Target, a PilZ domain-containing protein from Sphingomonadaceae: MTDQGGSQITGAPQRRNAPRHKLFEPVTLHLSGIETRAHFLDLSSSGALVHSDAPPPPGAYVGVHAPSLETSGRVRWVNGKRFGIQFSQLLTVEVINKLIRPR

Starting binder, a 115-residue nanobody: QVQLVESGGALVQPGGSLRLSCAASGFSISNSLVRWYRQAPGKEREWVAGMLPDEDVISYEDSVKGRFTISRDDARNTVYLQMNSLKPEDTAVYYCNVYNTRDYWGQGTQVTVSS

Here is the predicted structure of the unmutated complex.
Amino acid sequence: MTDQGGSQITGAPQRRNAPRHKLFEPVTLHLSGIETRAHFLDLSSSGALVHSDAPPPPGAYVGVHAPSLETSGRVRWVNGKRFGIQFSQLLTVEVINKLIRPR
Amino acid sequence: QVQLVESGGALVQPGGSLRLSCAASGFSISNSLVRWYRQAPGKEREWVAGMLPDEDVISYEDSVKGRFTISRDDARNTVYLQMNSLKPEDTAVYYCNVYNTRDYWGQGTQVTVSS
Repeated sequence: MTDQGGSQITGAPQRRNAPRHKLFEPVTLHLSGIETRAHFLDLSSSGALVHSDAPPPPGAYVGVHAPSLETSGRVRWVNGKRFGIQFSQLLTVEVINKLIRPR
Repeated sequence: QVQLVESGGALVQPGGSLRLSCAASGFSISNSLVRWYRQAPGKEREWVAGMLPDEDVISYEDSVKGRFTISRDDARNTVYLQMNSLKPEDTAVYYCNVYNTRDYWGQGTQVTVSS
């Protein structure tokens, strides 16, 4: 008997080894029924560096919405107006490219 | 009647400087995210620089960091890109982008860096 209906997923890739892409992309955060504006400052398949005037607390789960992405992530650290998130699922190369190269 | 118009692109020798301007009309750039992109021949459009409305965050693509400077003049409704120490690989059409609730794009201005 396996968790989650019998699928087995191999371990997640090492998030710190994934390529990081600098960008400057507006996103909307969703936490506790409230939406706030934020910006991705860098991005990898596993996470993002995010800026917000109202950062969520460490450990929070936040919804993340952008024109080419609807996902969620866990806040791993906060420093001032910047924080790191770990995405719930790895982003595909196609999604990353749409965020870093619009149109 | 919403329009962004880039200007200032030119042919310049390596090591030279250019200042690009992007004038907005029909809307205000106040409270907007401003960005520059570029598209070299045969390549996809790529982000170059960006600036938040309150100027708290300014960021650059690694290959231009230290050479390019984004700035804005909200009273003149204009965005700038100062480009110093230009290299042949900076040759591209440069596009201004302003985002509030949707993206506004200019038509682009050609920068050519060649001996």

The site comprised a target loop and strand running from K22 to P26, neighbouring strand residues including H39, L41 and H51, and the C-terminal R101, P102 and R103. The nanobody met it with all three CDRs and with framework residues such as Y37, W47 and W105. Numbering is sequential along each chain, not by an antibody scheme, and all substitutions are in the binder. Structures and the effect of each change on binding were computed, not measured. Each trial was built on and compared with the baseline, the best design up to that point.

## Trial 1: R35Y and Y99T

Binder R35 in CDR1 hydrogen-bonded to the backbone of target F24 and formed a salt bridge with E25, while Y99 in CDR3 packed against target P26. Replacing both was predicted to be damaging. No reliable binding pose emerged. Tyrosine lacks arginine's charge and threonine has far less packing surface than tyrosine, so either loss could have been responsible.

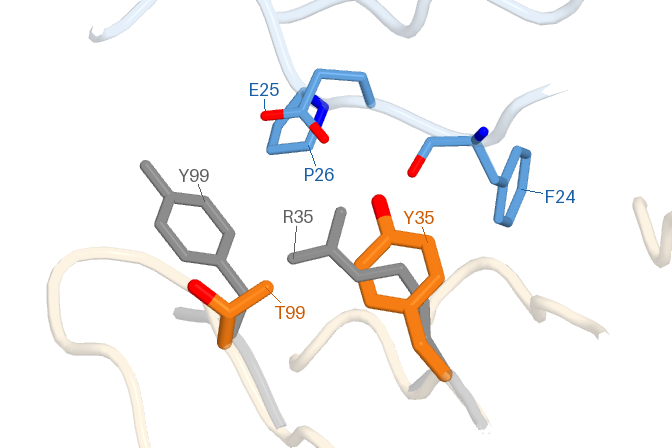
R35Y and Y99T laid onto the baseline pose near target F24, E25 and P26, with old side chains gray, new ones orange and target residues blue. Only one of the repeated predictions is pictured each time, with dashes for its possible hydrogen bonds; the text counts only contacts that most of the models share.

## Trial 2: L33F and Y99W

Binder L33 in CDR1 lay against target F24 and P26, sharing the proline with Y99. Predicted affinity fell when both were enlarged. The complex could not be modelled with confidence, possibly because two larger rings crowded the same patch.

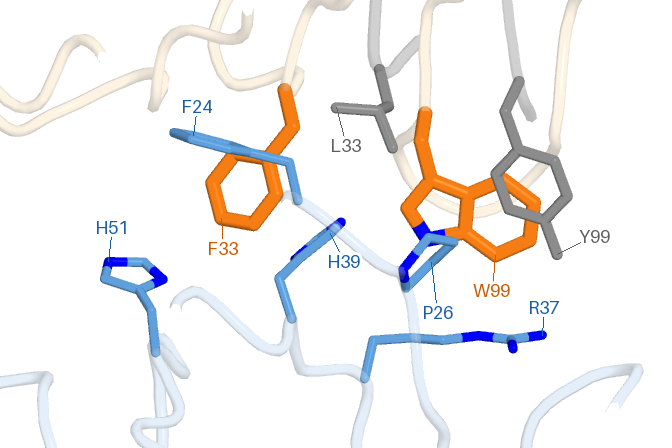
L33F and Y99W with target F24, P26 and H39.

## Trial 3: L52M and D103N

Binder L52 in CDR2 packed against target F24, H39 and H51, whereas D103 in CDR3 had no consistent contact. The pair was predicted to be advantageous and entered the baseline. M52 kept F24 and H39, and N103 hydrogen-bonded to the backbone of target R103. Elsewhere, binder V57 lost contact with target L41, and binder K65 no longer lay near the like-charged target K22. The new hydrogen bond or the flexibility of methionine may have helped, but neither substitution was tested alone.

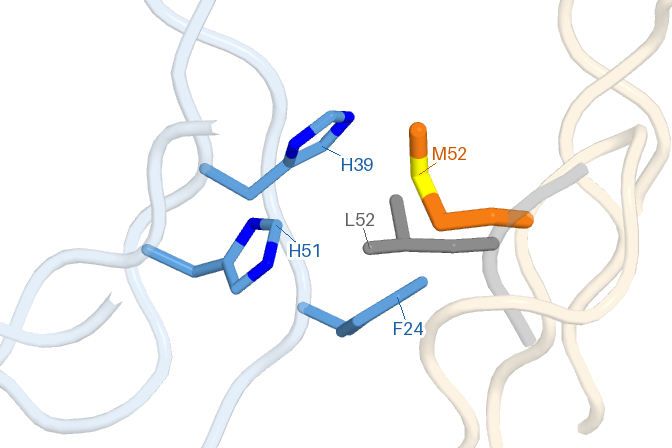
L52M with target F24, H39 and H51.

## Trial 4: D56S

Binder D56 in CDR2 had no consistent target contact in this baseline. Even so, serine caused a large fall in predicted affinity and left no reliable pose. The baseline contacts do not explain this. In the starting design D56 had paired with target K81, so its charge may have mattered, or it may have supported the loop's shape.

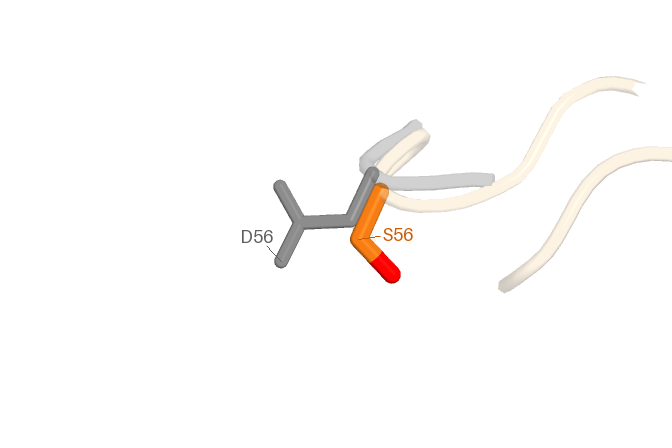
D56S laid onto the baseline pose, with no target residue close enough to be drawn.

## Trial 5: G50S and V57L

In CDR2, binder G50 only grazed target F24, and V57 packed against F24 and H51. The two substitutions were predicted to be severely damaging. Without a confident pose the cause was uncertain, but both added bulk beside F24, where space may be limited.

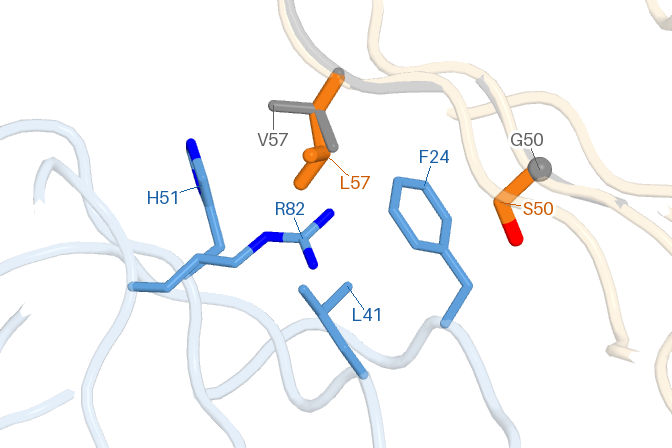
G50S and V57L laid onto the baseline pose near target F24, L41 and H51.

## Trial 6: R35L and S59R

Binder R35 now packed against target F24 in addition to its backbone hydrogen bond and its salt bridge with E25. S59 in CDR2 also rested on F24. Predicted affinity fell sharply, and the variant had no dependable pose. Leucine can make neither polar interaction, and a long, charged arginine may have fitted poorly in place of serine.

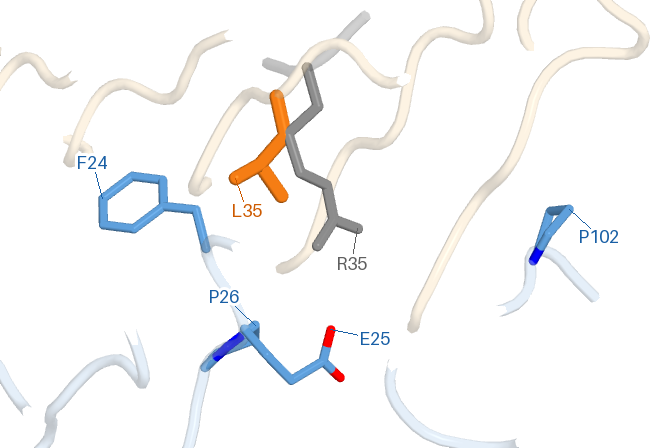
R35L with target F24, E25 and P26.

## Trial 7: R35N and Y99R

This trial again replaced binder R35, which engaged target F24 and E25, and Y99, which covered P26. The combination was predicted to be highly damaging, with no convincing placement of the nanobody. Asparagine is neutral and probably too short to reproduce arginine's contacts. A positive charge at position 99, in place of the ring, did not rescue the design.

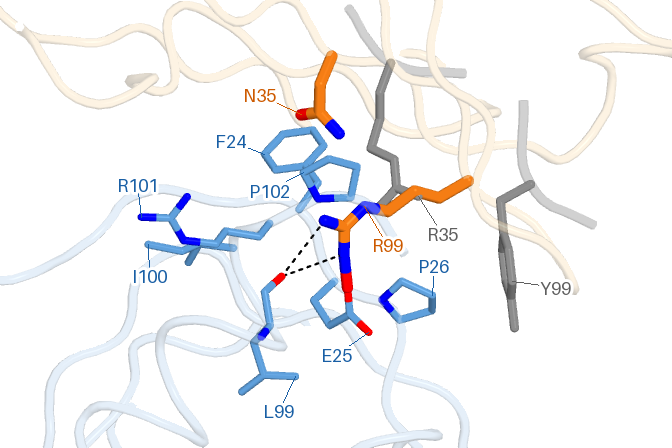
R35N and Y99R with target F24, E25, P26 and P102.

## Trial 8: L33Y

Binder L33, in contact with target F24 and P26, was changed on its own to tyrosine. Predicted affinity fell. Y33 retained both contacts and also reached target H39, so touching more of the target was not sufficient. The rigid ring may have hindered the seating of neighbouring residues.

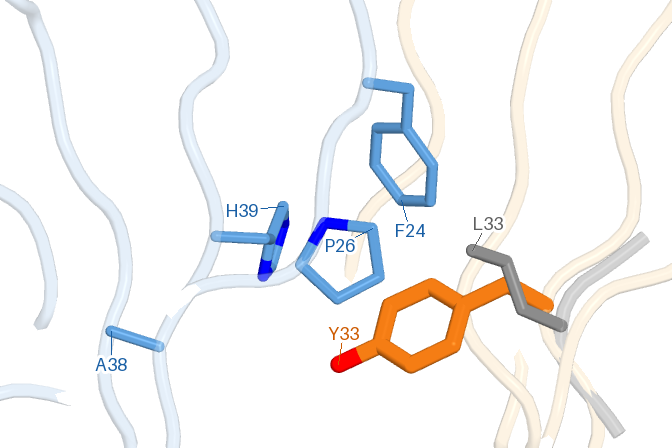
L33Y with target F24, P26 and H39.

## Trial 9: L33S

The same leucine, packed against target F24 and P26, was next shortened to serine. Predicted affinity rose, and S33 was carried forward. It gave up the packing but hydrogen-bonded to target H39. Binder Y60 gained a backbone hydrogen bond to target K22, although binder D54 came near the like-charged target D53. A small hydroxyl side chain apparently suited the histidine and may have let the nanobody settle more favorably.

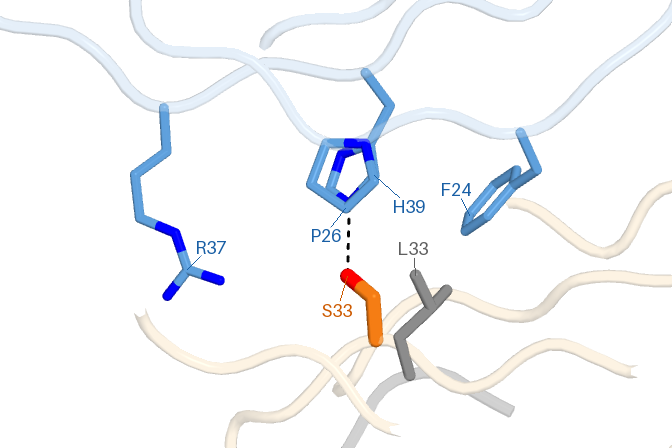
L33S with target F24, P26 and H39.

## Trial 10: N103K

In the new baseline, binder N103 made only marginal contact with target P67. Lysine here was predicted to be damaging. K103 formed a salt bridge with target E25, but binder R35 lost its own bridge to that residue, while S33 gained packing against target H39. The lysine probably competed with R35, exchanging a well-placed ion pair for a less useful one.

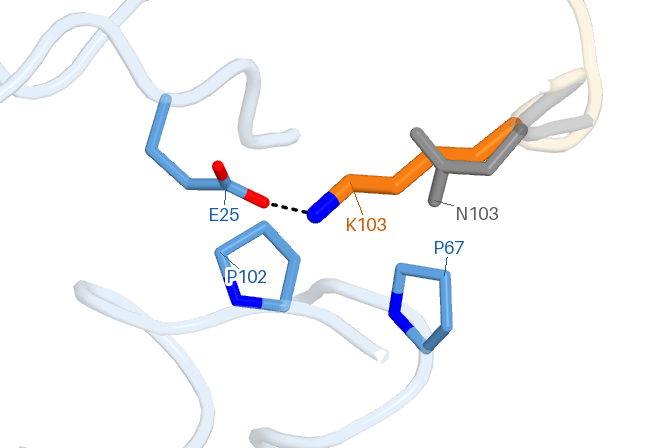
N103K with target E25, P67 and P102.

## Trial 11: S33F and V57G

Binder S33 hydrogen-bonded to target H39, and V57 packed against F24 and H51. A steep fall in predicted affinity followed their replacement. F33 packed against F24 and P26 without the hydrogen bond, and G57 only brushed F24, H39 and H51. Binder E44 also lost its contact with target R101, and Y60 its hydrogen bond to K22. Extra bulk at one position and missing bulk at the other may together have shifted the nanobody.

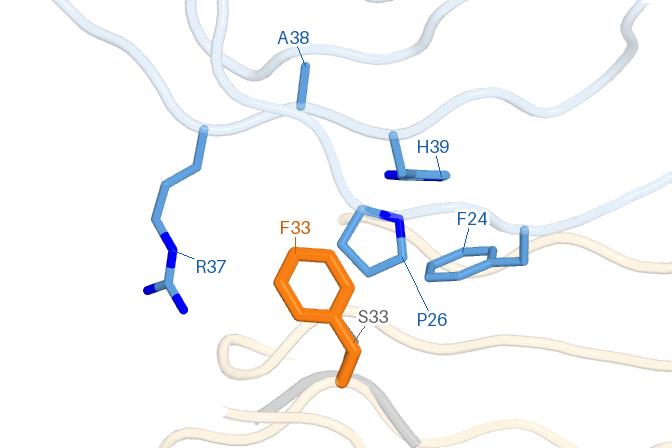
S33F with target F24, P26 and H39.

## Trial 12: R35S and D54K

Binder R35 held target F24 and E25, while D54 in CDR2 sat near the like-charged target D53. Substituting both was predicted to be strongly damaging, and no reliable pose was found. Lysine should in principle have relieved the repulsion, so loss of the arginine was the likelier cause, though the two effects were not separated.

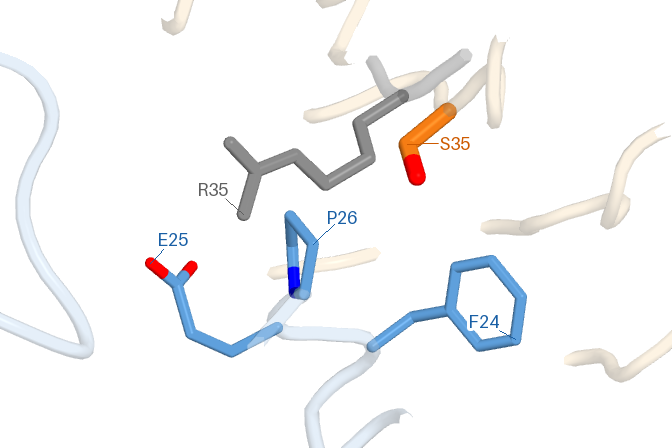
R35S with target F24, E25 and P26.

## Trial 13: N31D

Binder N31 in CDR1 lay at the edge of the interface, in slight contact with target R37. Aspartate was predicted to be tolerated, with essentially no change, and the baseline kept asparagine. D31 remained just as peripheral and formed no salt bridge, suggesting that it was too distant or exposed to benefit from the opposite charge.

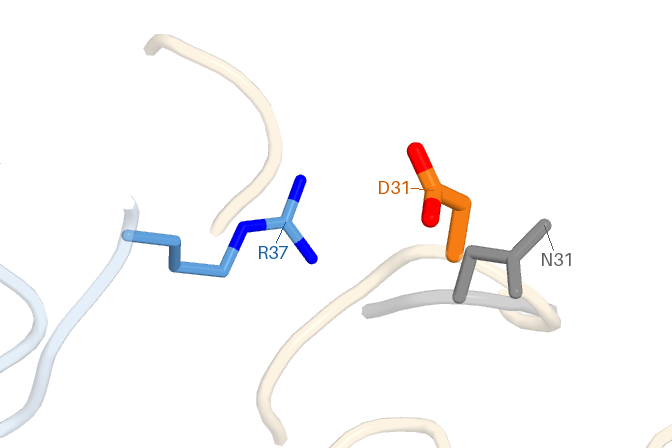
N31D with target R37.

## Trial 14: S33V and V34Y

Binder S33 supplied the hydrogen bond to target H39, and its CDR1 neighbour V34 scarcely touched F24. Predicted affinity fell markedly, and the pose became uncertain. Valine lacks the hydroxyl needed for that bond. Position 34 usually faces the nanobody core, so tyrosine may also have disturbed the fold.

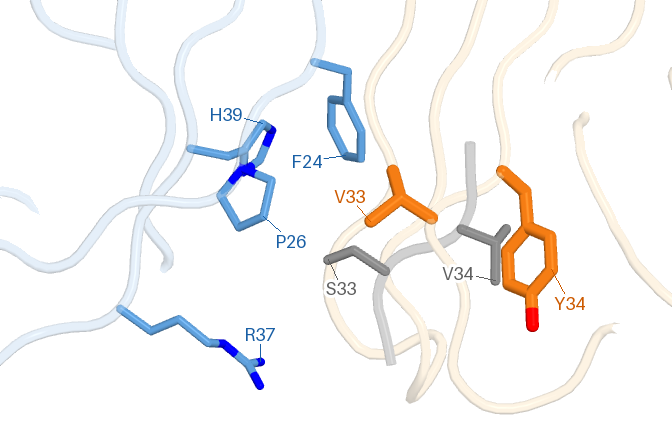
S33V and V34Y with target F24, P26 and H39.

## Trial 15: R35Y and G50Q

Binder R35 bound target F24 and E25, and G50 lay just within reach of F24. This pair was predicted to be very damaging and yielded no confident complex. The salt bridge was no longer possible, and glutamine may have intruded on space that glycine left for F24.

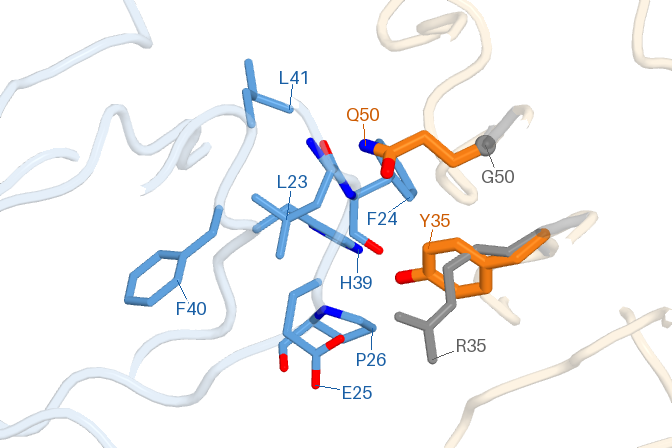
R35Y and G50Q laid onto the baseline pose near target L23, F24 and E25.

## Trial 16: I29V and M52S

Binder I29 in CDR1 had no consistent target contact, while M52 packed against target F24, H39 and H51 in this baseline. Predicted affinity rose, and both substitutions were retained. V29 stayed clear of the target, S52 only lightly touched F24 and H39, and binder P53 gained packing against target R37. The shorter side chain at position 52 may have let CDR2 approach more closely, but an indirect contribution from V29 could not be excluded.

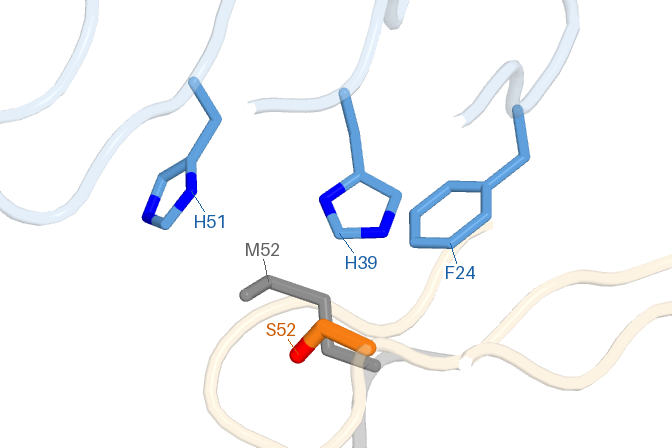
M52S with target F24, H39 and H51.

## Final design and requirements of the site

The best design came from trial 16 and differed from the start by I29V, L33S, L52S and D103N. It had a confidently modelled interface and a much higher predicted affinity.

Final sequence: QVQLVESGGALVQPGGSLRLSCAASGFSVSNSSVRWYRQAPGKEREWVAGMSPDEDVISYEDSVKGRFTISRDDARNTVYLQMNSLKPEDTAVYYCNVYNTRNYWGQGTQVTVSS

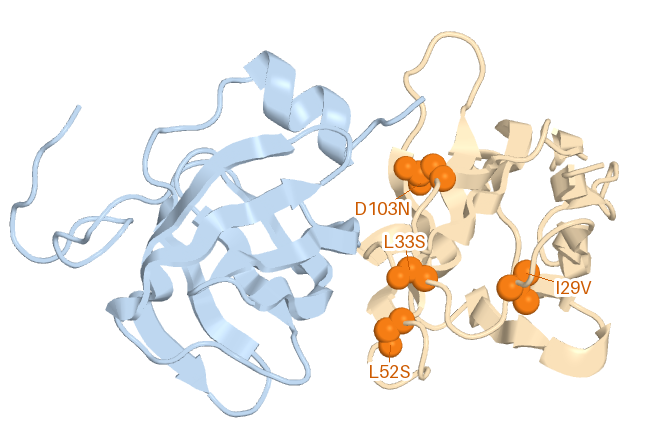
The final complex, with the target pale blue, the binder pale orange and side chains that differ from the start as orange spheres.

The predictions favored an interface centred on target F24, enclosed by binder R35, W47, V57 and S59. Arginine suited position 35 because it could pack against F24, hydrogen-bond to its backbone and pair with E25. Every variant lacking it lost a reliable pose, although each also carried a second substitution.

Beside target H39, the predictions favored serine at binder position 33 and, less certainly, at 52. They also supported keeping D56, which in the final model hydrogen-bonded to target H51 and paired with K81. Binder Y99 covered target P26, Y37 and W105 packed against P102, and Y60 and D62 engaged K22, though these framework positions were never varied.

The predictions argued against aromatic bulk at binder position 33 and against a lysine at 103 that competes for target E25. On the weaker evidence of paired substitutions, they also discouraged enlarging G50, resizing V57 or replacing Y99.